# Fitting a minibinder to a PadR transcription regulator

How does a small helical protein grip a surface that is aromatic, polar and charged all at once? That is the problem posed by this site on a PadR N-terminal domain-containing transcription regulator from the TACK group. Tyrosines and a tryptophan offer rings to pack against, serines offer hydroxyls, and arginines and a lysine lie among a few acidic residues.

Target sequence: MMFLEKISREMRERIVKGFLDIAIMAKLREGNPMSGYDVIAFVHEEFGILLSSGTVYSVLYSMERNGLVRGMWTKRKRVYKLTGRGEEIIKAVLNLIEEIQKTVKLLIGSK

Starting minibinder: GLEEMIREIDDGFDKLVAAFVATRDKEEGIDLLDQLFEALYRAAMDSPDRKALFDRIEKQEARFLRFIKENS

The 72-residue binder lays its second helix across target Y37, Y57, Y61 and W73, while its third helix reaches target S53 and G54. All structures and binding outcomes here come from computation, not measurement. Each round makes one or two replacements in the best design so far and is judged against it.

## Round 1: Y41->N and R50->T

What happens with Y41->N in binder helix 2 and R50->T in helix 3?

Result: Predicted binding is greatly reduced. Binder Y41 lies against target S53, G54 and Y57, hydrogen-bonding to S53 and the G54 backbone, whereas binder R50 has no stable partner. The variant cannot be placed reliably. Losing the ring is the likelier cause, but neither replacement is tested alone.

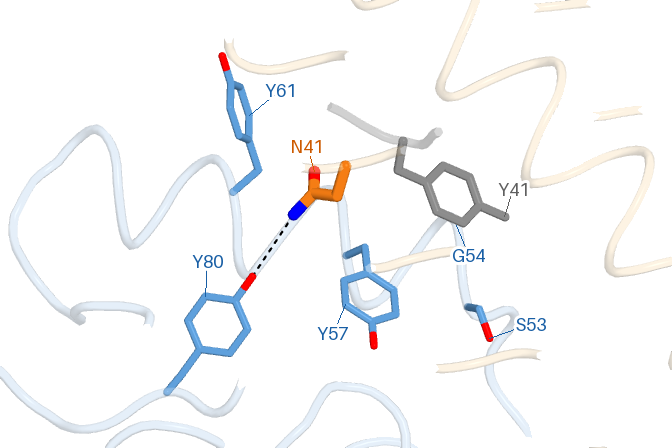
Y41->N near target S53, G54 and Y57, with the old side chain gray, the new one orange and target residues blue. Here and below, any dashes link polar atoms that lie close in one sampled model; the discussion ignores those that don't recur across predictions.

## Round 2: A52->R

How does A52->R, which adds a long, positive side chain to binder helix 3, fare?

Result: The variant ranks far lower, and its position on the target is uncertain. Binder A52 makes no consistent contact with the target, so the contacts do not explain this loss.

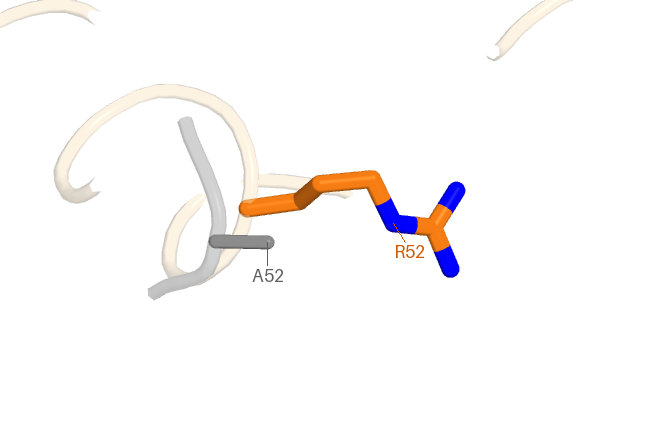
A52->R overlaid on the earlier pose, with no target residue near enough to draw.

## Round 3: L33->P and D46->Y

What follows from L33->P in binder helix 2 with D46->Y in the next loop?

Result: The predicted effect is strongly negative. Binder L33 rests on target Y37, and binder D46 grazes target Y61 and R65; the variant has no dependable binding arrangement. Proline may disrupt the helix, although the new tyrosine could also contribute.

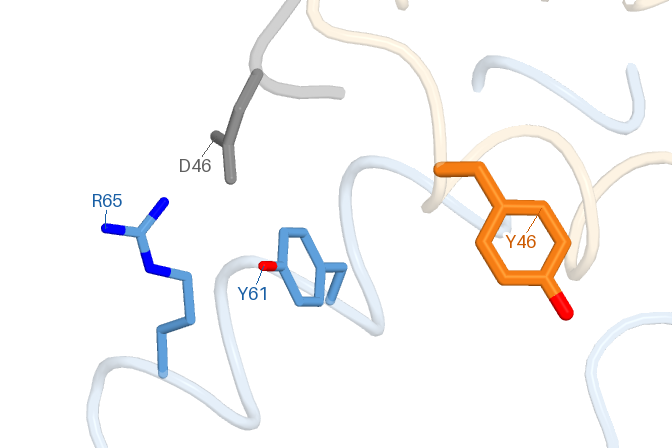
D46->Y overlaid on the earlier pose, beside target Y61 and R65.

## Round 4: E38->L

Does E38->L, trading charge for a hydrophobic branch, suit binder helix 2?

Result: It is far inferior by the score. Binder E38 touches target Y57 and W73, forms a salt bridge with R78 and hydrogen-bonds to Y80. Leucine can make neither polar link, but without a trustworthy model of its complex the cause stays open.

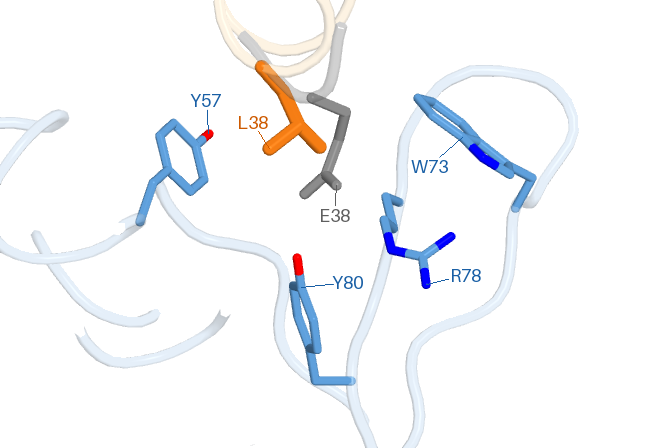
E38->L among target Y57, W73, R78 and Y80.

## Round 5: E38->F and R42->V

What if binder helix 2 takes E38->F together with R42->V, one turn along?

Result: Predicted binding is essentially unchanged, and the starting design stays. Binder F38 keeps the packing against target Y57, W73 and R78 without the polar links. Binder V42 gives up arginine's salt bridge to target E64 and only brushes Y61. A broad aromatic face may offset these losses, though the pairing leaves that uncertain.

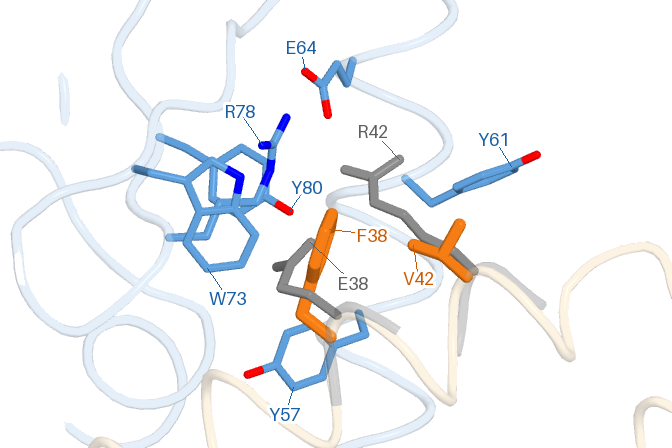
E38->F and R42->V with target Y57, Y61, E64, W73 and R78.

## Round 6: Q35->G

What does removing a side chain from binder helix 2, through Q35->G, do?

Result: Predicted binding is improved, and G35 is carried forward. Glutamine leans on target W73, whereas glycine scarcely reaches W73, R76 and K77. Binder D31 now packs against target R76, and binder D34 against target K77, while D34's backbone hydrogen-bonds to target Y57. Less bulk may let the helix settle closer, outweighing the loss of binder E38's salt bridge to target R78 and binder E58's bond to the target G54 backbone.

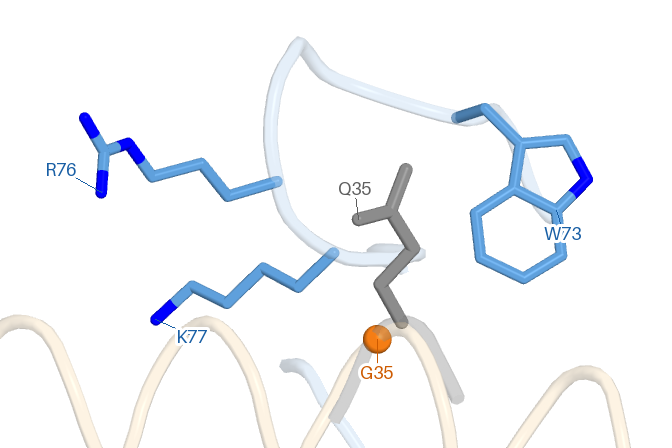
Q35->G beside target W73, R76 and K77.

## Round 7: E38->Q and R42->V

With G35 in place, how do E38->Q and R42->V in binder helix 2 compare?

Result: The pair ranks much lower. Binder Q38 still meets target Y57 and R78, hydrogen-bonding to Y80 and the R78 backbone. Binder V42, however, loses arginine's contacts with target Y61, E64, R78 and Y80. Either replacement could be responsible.

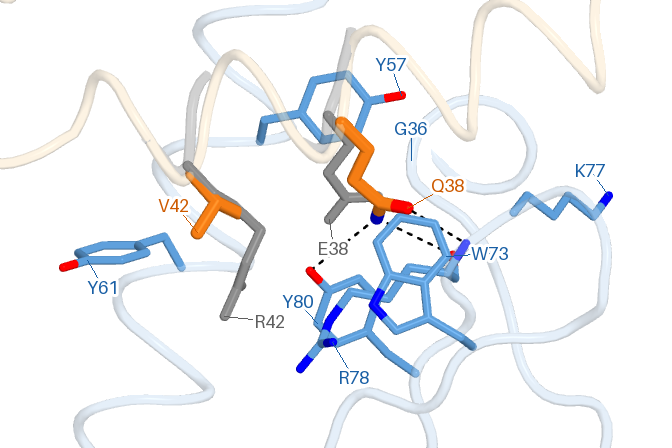
E38->Q and R42->V near target Y57, Y61, R78 and Y80.

## Round 8: E38->Q

What does the binder's acid-to-amide replacement E38->Q do alone?

Result: It is predicted to diminish binding sharply. Like glutamate, glutamine lies against target Y57, R78 and Y80 and hydrogen-bonds to Y80; it also reaches W73. Binder R42 loses its own bond to target Y80. Negative charge may help between target R78 and binder R42, although round 5 shows it is dispensable in another setting.

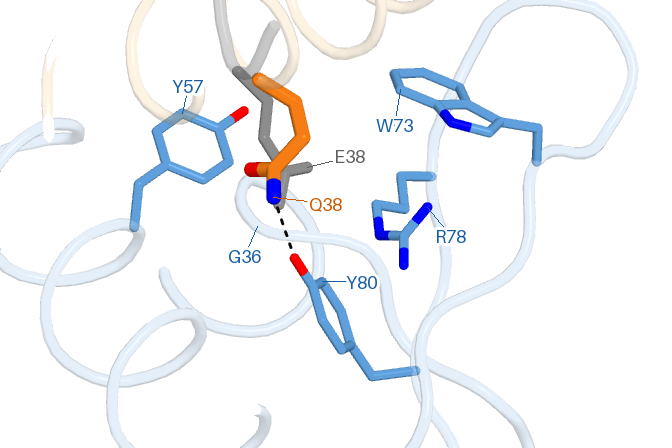
E38->Q surrounded by target Y57, W73, R78 and Y80.

## Round 9: E38->D and A44->S

How does binder helix 2 respond to a shorter acid, E38->D, alongside A44->S?

Result: The variant is superior by the score, and both replacements are kept. Binder D38 restores the salt bridge to target R78 and retains the bond to Y80. Binder F37 gains packing with target S53 and Y57, and binder Y41 bonds to the target G54 backbone, while binder A39 leaves target W73. Neither A44 nor S44 holds the target steadily, so aspartate is the more plausible contributor, but its effect is not isolated.

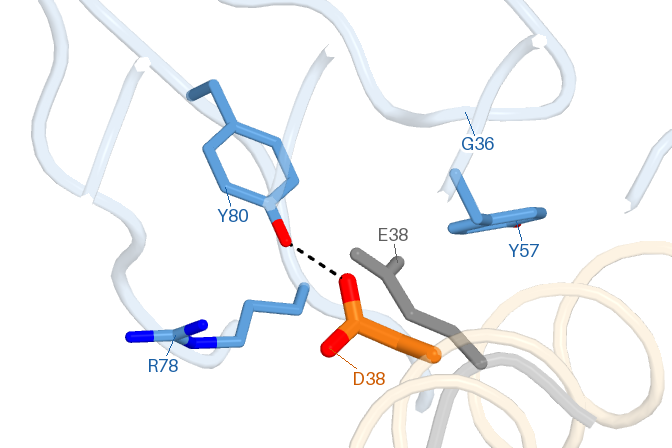
E38->D with target G36, Y57, R78 and Y80.

## Round 10: D46->M

What comes of D46->M in the loop after binder helix 2?

Result: Predicted binding falls steeply. In the best design so far, binder D46 hydrogen-bonds to target Y61 and forms a salt bridge with R65. Methionine merely skims Y61, the binder shifts, and its R50 loses a bond to target S58. The aspartate appears to anchor this end of the interface.

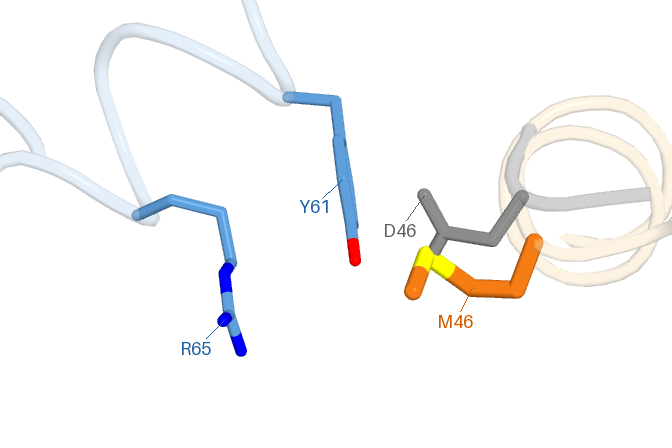
D46->M next to target Y61 and R65.

## Round 11: R50->H and F54->D

What is the effect of R50->H and F54->D in binder helix 3?

Result: The design ranks lower. Binder R50 hydrogen-bonds to target S58, and binder F54 covers target G54; neither successor keeps a stable contact. Binder Y41 and E58 also lose their bonds to that glycine's backbone. Glycine leaves a flat patch that probably suits a ring better than an acid, though the two effects cannot be separated.

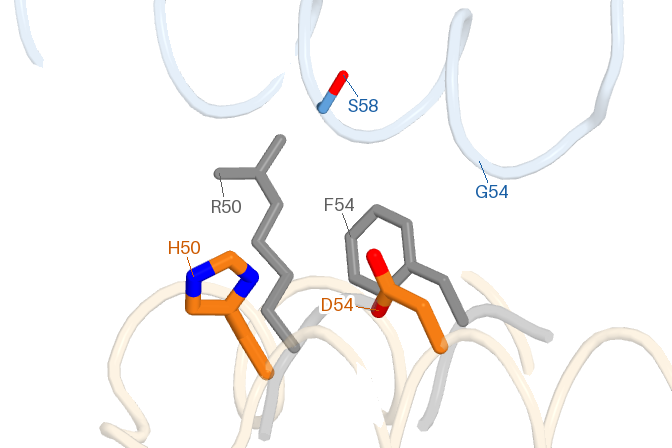
F54->D and R50->H opposite target G54 and S58.

## Round 12: D34->Y

How does D34->Y, placing a ring on binder helix 2 near the target's tyrosines, turn out?

Result: Predicted binding is much reduced. Binder D34 hydrogen-bonds to target S35, Y57 and the Y37 backbone. Tyrosine packs against target Y37, I40 and Y57 but makes none of those bonds, suggesting that this spot needs a compact hydrogen-bond acceptor.

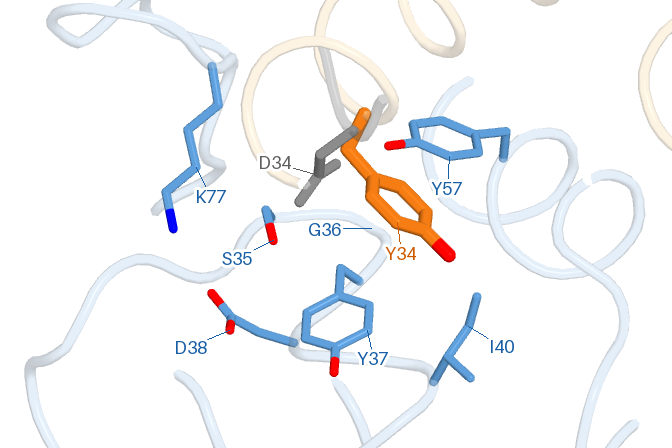
D34->Y amid target S35, Y37, I40, Y57 and K77.

## Round 13: E61->V

What happens when binder helix 3 receives E61->V?

Result: The variant is far inferior by the score. Binder E61 hydrogen-bonds to target S53, and with valine no convincing complex emerges. Valine cannot accept that bond and is less suited to helices; either could matter.

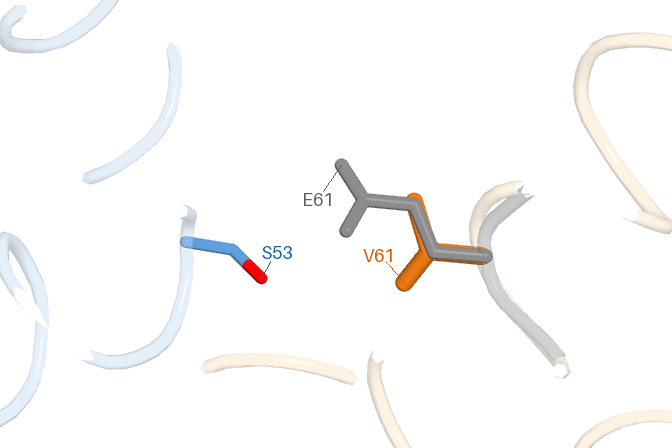
E61->V overlaid on the earlier pose, near target S53.

## Round 14: F37->A

How does F37->A, cutting a ring on binder helix 2 down to a methyl group, fare?

Result: It is predicted to boost binding, and A37 joins the best design so far. Phenylalanine contacts target S53 and Y57, while alanine touches only Y57. Binder D38 gains packing against target Y80, so the smaller residue may let its neighbours fit more closely.

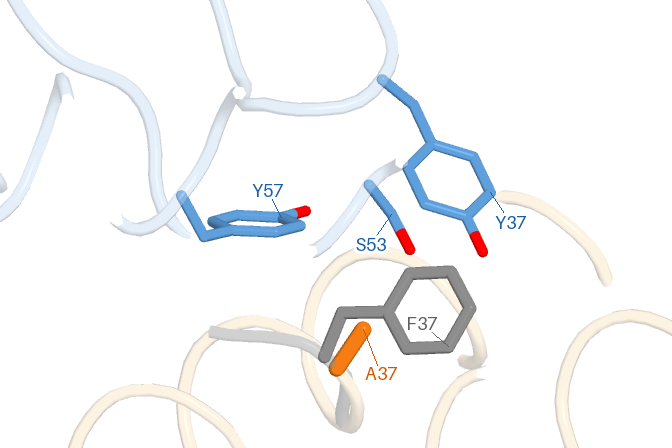
F37->A facing target Y37, S53 and Y57.

## Round 15: E61->P

What does E61->P do in binder helix 3?

Result: The predicted effect is large and negative. Binder E61 now hydrogen-bonds to both target Y37 and S53, and the proline variant has no reliable placement. Like valine, proline lacks a polar side chain, and it may also distort the helix.

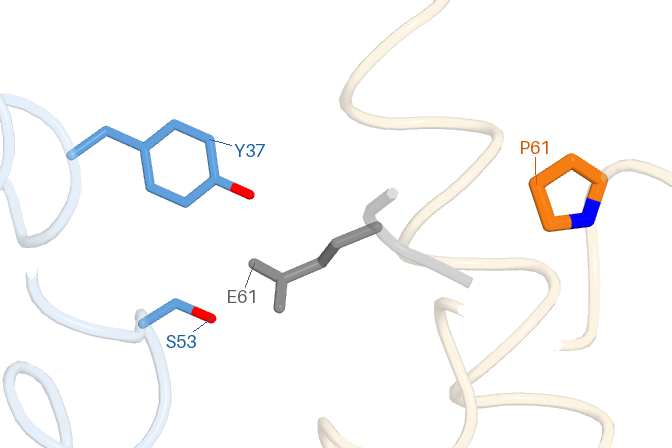
E61->P overlaid on the earlier pose, beside target Y37 and S53.

## Round 16: R42->Y

What changes when R42->Y exchanges a positive charge on binder helix 2 for a phenol?

Result: Predicted binding is about the same, so R42 stays. Arginine lies against target Y61 and pairs with E64, but sits near the similarly charged R78. Tyrosine packs with target Y61 and Y80 and hydrogen-bonds to E64 and Y80, while binder D38 loses its packing against Y80. The gains and losses seem to cancel.

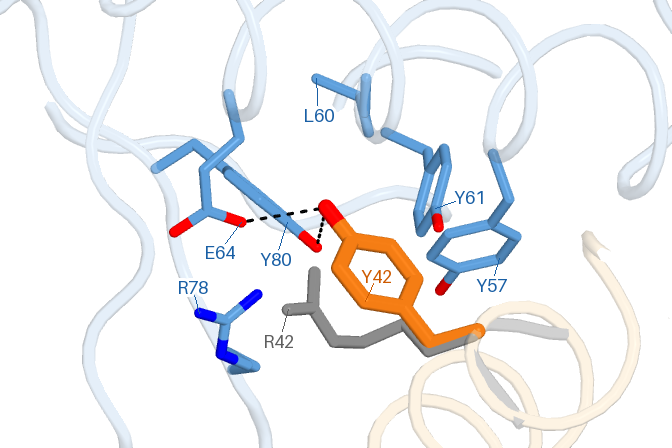
R42->Y among target Y61, E64, R78 and Y80.

## The resulting design

The overall best is the round 14 design, carrying Q35->G, F37->A, E38->D and A44->S. It ranks far higher than the start, and its interface is predicted with confidence.

Final sequence: GLEEMIREIDDGFDKLVAAFVATRDKEEGIDLLDGLADALYRASMDSPDRKALFDRIEKQEARFLRFIKENS

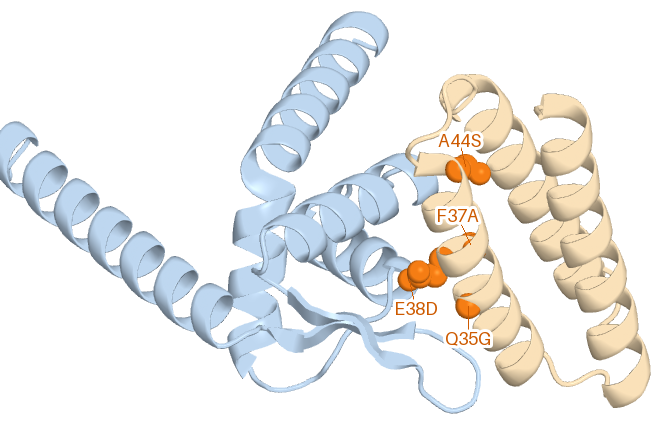
The whole final complex, with the target pale blue, the binder pale orange and side chains that differ from the start as orange spheres.

## What this target wants from a binder

The predictions favor well-placed acids on the binder: D34 for target S35 and Y57, D38 beside target R78 and Y80, D46 for target Y61 and R65, and E61 for target Y37 and S53. Aspartate at 38 is tested only together with S44.

They also favor small residues at binder positions 35 and 37. Keeping the rings of binder Y41 and F54 over target G54 looks useful, although that evidence comes from paired replacements. Binder position 42 accepts arginine or tyrosine, both of which reach target Y61 and E64.

The predictions argue against tyrosine at binder position 34, leucine or glutamine at 38, methionine at 46, arginine at 52, valine at 61 and proline within the contacting helices. Overall, they favor a binder that keeps its polar anchors and carries little bulk where helix 2 passes close to the target.